Interviewer: The target is phosphopantetheine adenylyltransferase from Parvibaculum lavamentivorans.

Target sequence: MARIGLYPGTFDPMTNGHLDIIRRGLKLVDHLIVAIGVNATKTPLLTLEERFQLIEQEAGPIAKELGSKISTASFSGLVVNAADEHGATVILRGLRGAVDFEYETQMVGMNRVMNPHVETVFLAASPDTQFISSTLVRQIAGMDGDISPFVPPHVKAKVLARVAEQKKSR

Starting minibinder: MSPRELFKEFVIRLAEVMKDMAKGRADDDDLRRLLAEARRELTPTNFEQFYRFMKAMVYRYDNYDDQ

Predicted complex (target, then binder):
């Protein structure tokens, strides 16, 4: 019986931190669905299709190497409903610090109220990726800073192109 | 309707408002109206839990890119 896990986020952009969690998650499940939430109140830097393509490009080879399956999806609304829709019994989340843990445990409590059959599994961020966030990446890129340490090269190229477009349209 | 069932209904409505806000079909006024209804209809304990969950959802959407 195949174990399906859901890894929800915005991935705008995906970072080396996300890729670390994806690699480790692919060892825990037979099929990992990287699910992009469209419930965000902010306009994303990258389009949904760009985010799908980057995730597949960066994580596809890893899944093949590990003998696991990876796919992408989008969702809106409750993450437990997205998990159920895809047959996922596990929601995978990374943890970087105490503030994240406080808010993530509130979400776990609510998810259990809504659907007790879906479990949330946390992976602590590795020390070398713990400080990385998509928000920081977007901010550094917007200030013409070097984001190479935080994202894979294909992601860097796409982010820089979109930041340049935003500056021209201002 | 039981307090637990009513609580679940408000959580579902919150998720729908957040979805509509992401699509540009709702705004902060819709969220504020839902909060006001929840305050009137839920027990004080359930309202505090709902309010904390609402803040966590808003925080997560603003910072969902962390992990």
């Amino acid at each position: 019986m195949a174990r399906i896990g859901l890894y929800p986020g915005t991935f705008d952009p995906m970072t080396n931190g996300h890729l670390d969690i994806i690699r480790r998650g692919l060892k825990l499940v037979d099929h990992l669905i990287v699910a992009i939430g469209v419930n965000a109140t902010k306009t994303p830097l990258l389009t949904l299709e760009e985010r799908f393509q980057l995730i597949e490009q960066e994580a596809g080879p890893i899944a093949k190497e590990l003998g696991s399956k990876i796919s992408t999806a989008s969702f809106s609304g409750l993450v437990v409903n997205a998990a159920d829709e895809h047959g996922a019994t596990v929601i995978l989340r990374g943890l970087r610090g105490a503030v994240d843990f406080e808010y993530e445990t509130q979400m776990v409590g609510m998810n259990r109220v809504m659907n007790p059959h879906v479990e949330t599994v946390f992976l602590a961020a590795s020390p070398d990726t713990q400080f990385i966030s998509s928000t920081l990446v977007r901010q550094i890129a917007g200030m013409d800073g070097d984001i190479s340490p935080f994202v894979p090269p294909h992601v860097k190229a796409k982010v820089l192109a979109r930041v340049a477009e935003q500056k021209k349209s201002r | 309707m039981s307090p637990r069932e009513l609580f679940k209904e408000f959580v579902i409505r919150l998720a729908e408002v957040m979805k509509d806000m992401a699509k540009g079909r709702a705004d902060d006024d819709d969220l504020r109206r839902l909060l006001a209804e929840a305050r009137r209809e839920l027990t004080p304990t359930n309202f505090e839990q709902f309010y904390r969950f609402m803040k966590a959802m808003v925080y997560r959407y603003d910072n969902y890119d962390d992990q």

All structures and binding changes here are computed predictions, not experimental observations.

Is this binder improved by Ala56→Gln, in helix 3?

Designer: The starting design, our template, has no reliable pose, so Ala56's contacts are unknown. It appears not; predicted binding worsens. The variant has no reliable pose either, leaving the cause open.

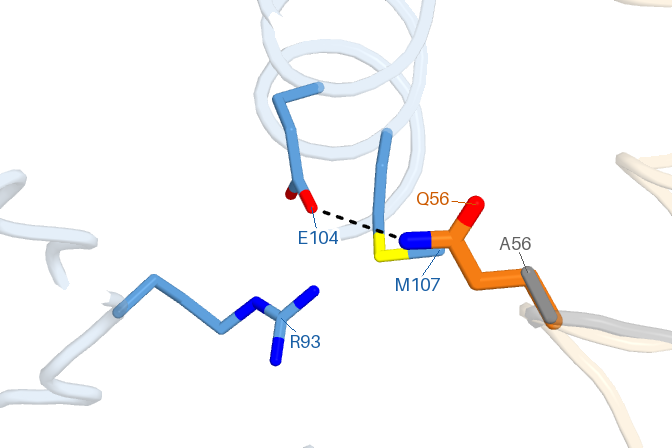
Ala56→Gln near target Arg93, Glu104 and Met107, with the old side chain gray, the new one orange and target residues blue. Throughout, dashed lines are the polar contacts of just the one model drawn; the text goes by what most predictions agree on, which may be fewer bonds.

Interviewer: What does Lys19→His/Phe53→Gln, in helices 1 and 3, do to binding?

Designer: Neither original residue has known partners. The pair weakens predicted binding, and with placement still uncertain, neither mutation can be singled out.

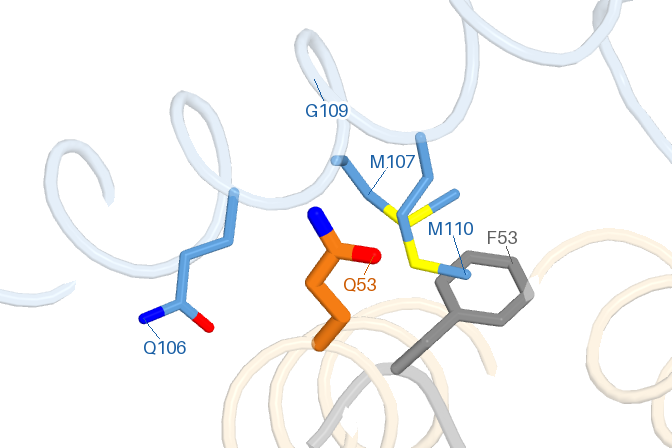
Phe53→Gln near target Gln106, Met107, Gly109 and Met110.

Interviewer: Does Lys8→Ile/Tyr61→Lys, in those same helices, make a better binder?

Designer: Their starting contacts are also unknown. No, the prediction is a worse one, with no dependable structure to explain why.

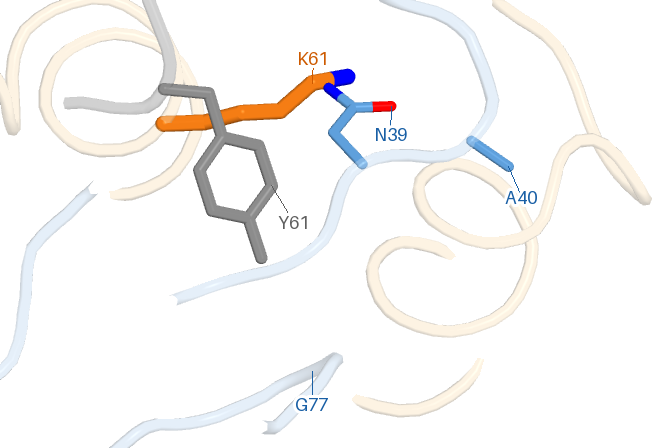
Tyr61→Lys near target Asn39, Ala40 and Gly77.

Interviewer: Would Phe7→Tyr/Lys55→Pro bind any differently from the template?

Designer: Neither residue can be placed against the target. Yes, it is expected to bind more weakly. Proline lacks the backbone hydrogen a helix needs and may disrupt helix 3, though it isn't tried alone.

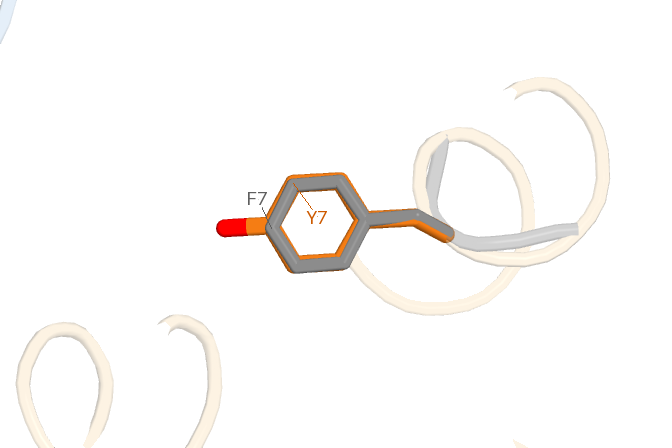
Phe7→Tyr, with no target residue close enough to draw.

Interviewer: In the model, does Ala15→Lys tighten or loosen the complex?

Designer: Ala15, in helix 1, has no established contacts. The mutation loosens the modelled complex, and the pose remains too uncertain to suggest a reason.

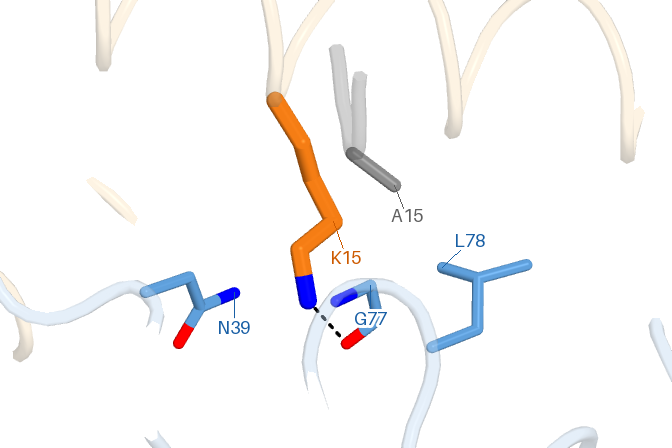
Ala15→Lys near target Asn39, Gly77 and Leu78.

Interviewer: Is the binder improved by Ala22→Ile, also in helix 1?

Designer: Ala22's partners are likewise unknown. It appears so; predicted binding improves and a credible pose emerges. Ile22 rests against target Asn39 and Gly77, and its backbone hydrogen-bonds to that of target Ala40. The larger, branched side chain probably anchors the helix against these loops. This becomes the template.

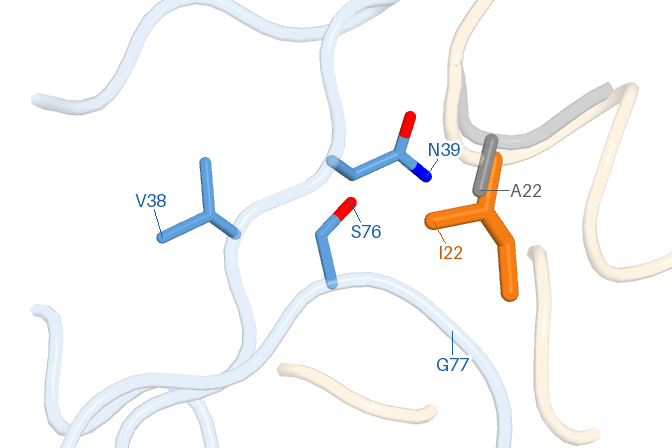
Ala22→Ile near target Val38, Asn39, Ser76 and Gly77.

Interviewer: Binder Asp65, in helix 3, lies against target Thr10 and forms a backbone hydrogen bond with it. What does Asp65→Ala do?

Designer: It weakens predicted binding, and the pose becomes uncertain. Alanine may be too short and nonpolar to maintain that contact.

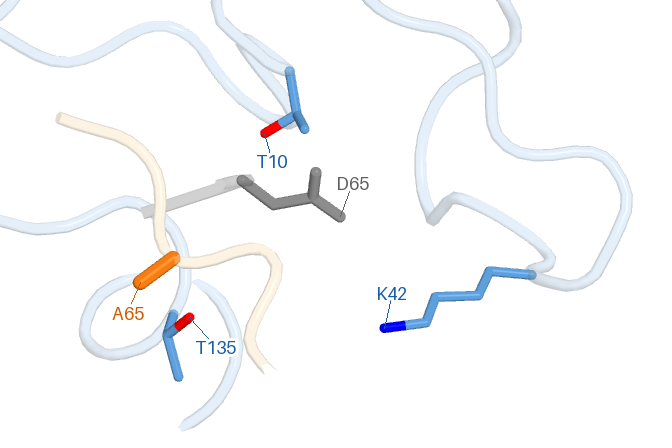
Asp65→Ala near target Thr10, Lys42 and Thr135.

Interviewer: Binder Met21 grazes target Asn39 and Thr41, while binder Tyr64 leans on target Thr10. Does Met21→Tyr/Tyr64→Phe make a better binder?

Designer: No, a worse one in the model, without a settled pose. Either the added ring at 21 or the missing hydroxyl at 64 could be responsible.

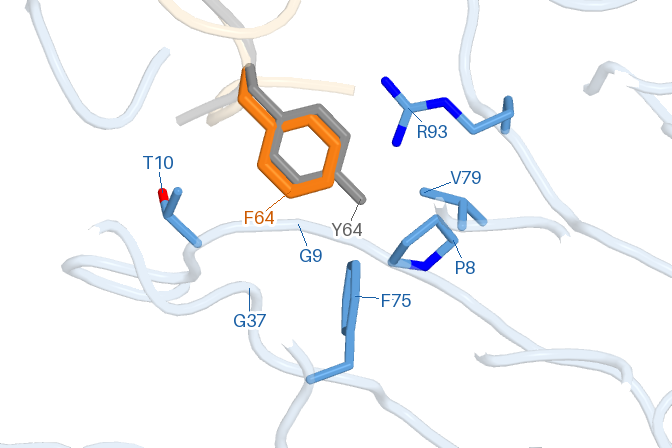
Tyr64→Phe near target Gly9, Thr10, Val79 and Arg93.

Interviewer: Would Met21→Thr/Gln67→Glu bind any differently? Besides Met21's light contacts, the binder's terminal Gln67 has a backbone hydrogen bond with target Arg93.

Designer: Yes, more weakly, the model predicts. Thr21 only brushes target Thr41. Glu67 forms a salt bridge with target Arg93 but also approaches target Glu104. Repulsion may outweigh the attraction, although the change at 21 could contribute.

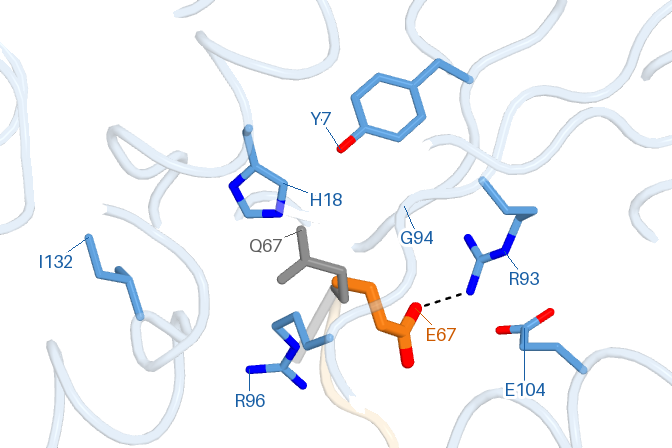
Gln67→Glu near target Arg93, Arg96 and Glu104.

Interviewer: Does Gln67→Tyr alone, replacing that same partner of target Arg93, tighten or loosen the complex?

Designer: Neither; modelled binding is essentially unchanged. Tyr67 contacts target Gly94, hydrogen-bonds to target Asp100 and makes a backbone hydrogen bond with target Tyr7. These may simply compensate for the lost bond. The template keeps glutamine.

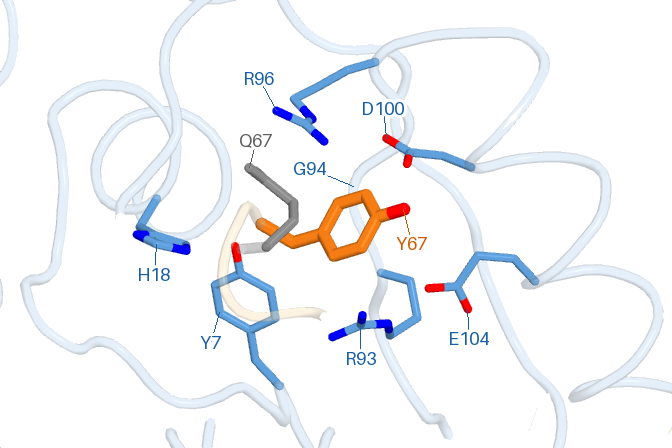
Gln67→Tyr near target Tyr7, Arg93, Gly94 and Asp100.

Interviewer: Binder Leu14 sits against target Met110, and binder Arg52 against target Gln106. Is the design improved by Leu14→Lys/Arg52→Tyr?

Designer: It appears not; predicted binding worsens sharply and the pose is lost. Burying a charge against methionine is a plausible cause, but the tyrosine may also matter.

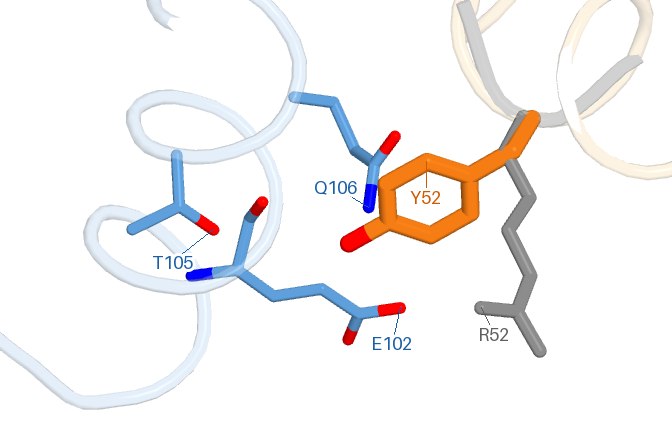
Arg52→Tyr near target Glu102, Thr105 and Gln106.

Interviewer: Binder Met57, in helix 3, nestles against target Met107 and Met110. What does Met57→Tyr do?

Designer: It greatly weakens predicted binding, leaving no trustworthy pose. Flexible methionine can mold itself to this greasy surface, whereas a rigid ring with a polar tip probably cannot.

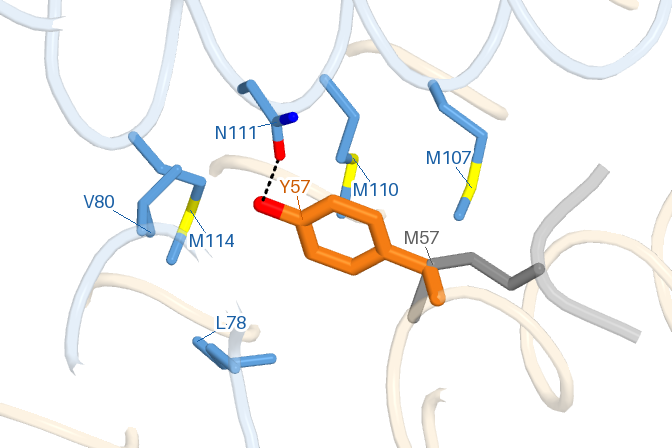
Met57→Tyr near target Leu78, Met107, Met110 and Met114.

Interviewer: Binder Val11 touches target Met110 and Val113, and binder Phe53 covers target Gln106, Gly109 and Met110. Does Val11→Met/Phe53→Tyr make a better binder?

Designer: No, a much worse one by prediction, and its placement is unclear. Both side chains grow, so either might crowd this stretch of target helix.

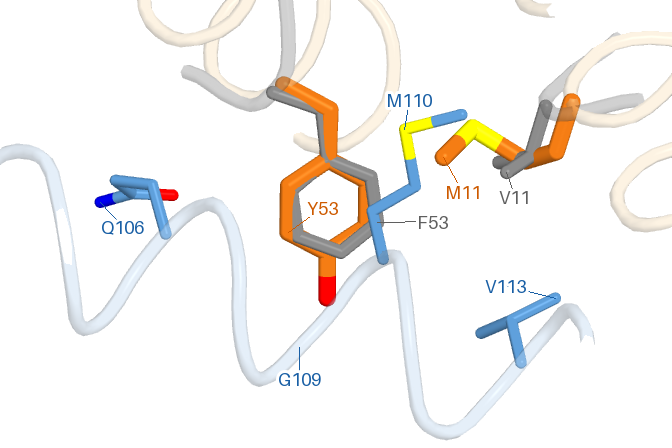
Val11→Met/Phe53→Tyr near target Gln106, Gly109, Met110 and Val113.

Interviewer: Binder Tyr64 contacts target Thr10, and binder Asp66 hydrogen-bonds to target Thr135. Would Tyr64→Arg/Asp66→Phe bind any differently?

Designer: Yes, more weakly in the model, with no firm pose. Phenylalanine's side chain cannot hydrogen-bond like aspartate's, and arginine might be repelled by nearby positive target residues. The effects can't be separated.

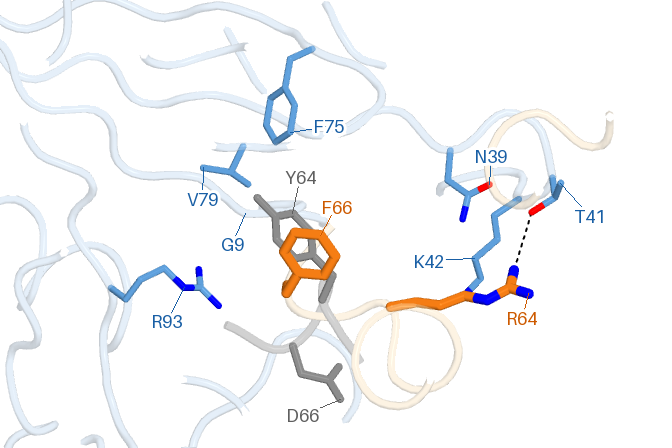
Tyr64→Arg/Asp66→Phe near target Gly9, Lys42, Val79 and Arg93.

Interviewer: Binder Ile22 holds target Asn39, Ala40 and Gly77, while binder Ala56 fits against target Tyr103, Gln106 and Met107. Does Ile22→Asn/Ala56→Ile tighten or loosen the complex?

Designer: It loosens the modelled complex considerably, and no clear pose survives. Asparagine probably gives up the nonpolar anchor, and isoleucine may overfill alanine's space.

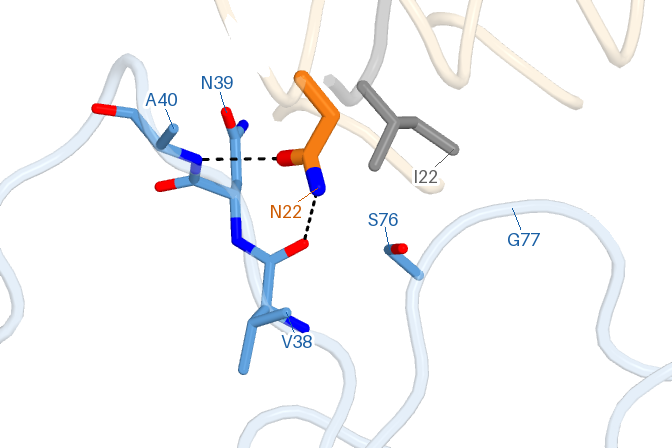
Ile22→Asn near target Asn39, Ala40 and Gly77.

Interviewer: Binder Lys19 only skims target Gly77. Is the design improved by Lys19→Glu?

Designer: It appears so; predicted binding strengthens. Glu19 settles against target Gly77 and hydrogen-bonds to target Asn81, whose amide can donate to a carboxylate. Nearby, binder Lys23 now reaches target Ser76. The new bond probably steadies helix 1, and this variant becomes the template.

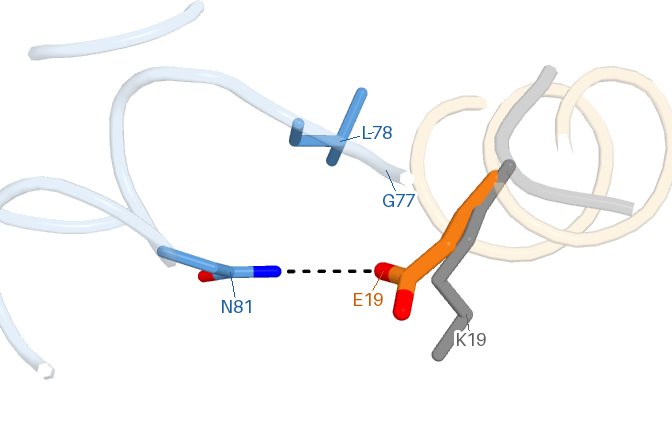
Lys19→Glu near target Gly77, Leu78 and Asn81.

Interviewer: Binder Ile12 has no lasting target contact. Binder Arg60 touches target Met107 and forms a salt bridge with target Glu104, but lies near target Arg93. What does Ile12→Phe/Arg60→Leu do?

Designer: It greatly strengthens predicted binding. Phe12 reaches target Met114, and Leu60 lies against target Tyr103, Glu104 and Met107. Binder Glu19 and Met57 gain contact with target Leu78, while a few contacts elsewhere disappear. More nonpolar burial and less repulsion likely outweigh the lost salt bridge, though neither mutation earns the credit alone. Both enter the template.

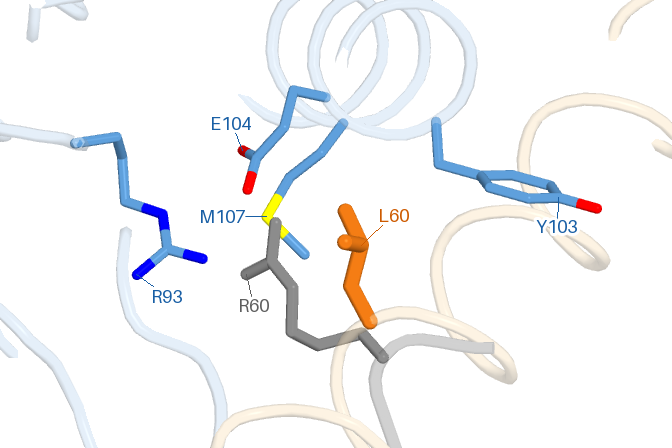
Arg60→Leu near target Arg93, Tyr103, Glu104 and Met107.

Interviewer: Binder Ala15 meets target Met114, and binder Tyr64 now rests on target Pro8, Gly9, Val79 and Arg93. Does Ala15→Gly/Tyr64→Met make a better binder?

Designer: Yes, the model says it does. Gly15 lightly brushes target Leu78, Met110 and Met114, and Met64 contacts only target Gly9. This sparser packing doesn't explain the gain. Both mutations are carried forward.

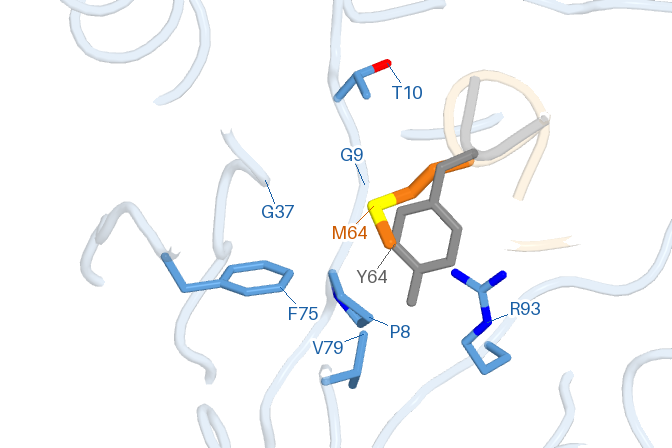
Tyr64→Met near target Pro8, Gly9, Val79 and Arg93.

Interviewer: Which design is best overall?

Designer: That last variant, predicted to bind far better than the start and with a well-defined interface. It carries Ile12→Phe/Ala15→Gly/Lys19→Glu/Ile22 in place of alanine, together with Arg60→Leu/Tyr64→Met.

Final sequence: MSPRELFKEFVFRLGEVMEDMIKGRADDDDLRRLLAEARRELTPTNFEQFYRFMKAMVYLYDNMDDQ

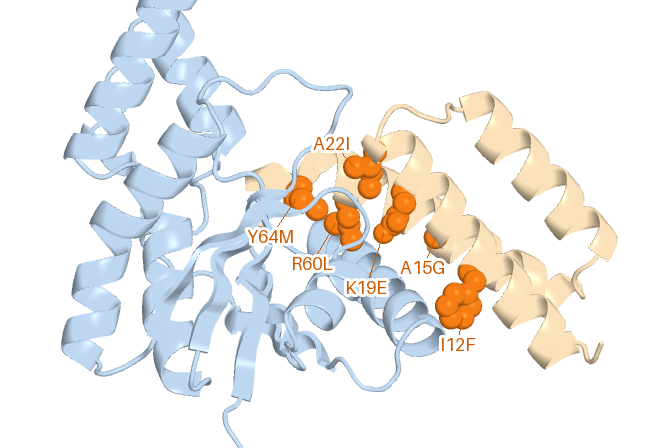
The final complex, with the target pale blue, the binder pale orange and side chains that differ from the start as orange spheres.

Interviewer: What does this target want from a binder?

Designer: The predictions favor close-fitting nonpolar side chains along the target helix from Tyr103 to Met114: binder Val11, Phe12, Leu14, Phe53, Met57 and Leu60, with a small alanine at 56. At the target's loops, they favor a nonpolar anchor such as binder Ile22 and a hydrogen-bond acceptor such as binder Glu19, which engages target Asn81 and the backbone of target Leu78. Binder Tyr61 adds packing and a hydrogen bond at target Val79.

At the binder's tail they favor keeping polar groups: Asp65 pairs with target Thr10 and Arg138, and Asp66 with target Ser133, while position 67 accepts glutamine or tyrosine.

They argue against tyrosine at binder position 57 and alanine at 65. More tentatively, since the evidence comes from paired mutations, they disfavor extra bulk at 11, 53 or 56, a charge at 14, and charged side chains near both target Arg93 and Glu104, where attracting one risks repelling the other.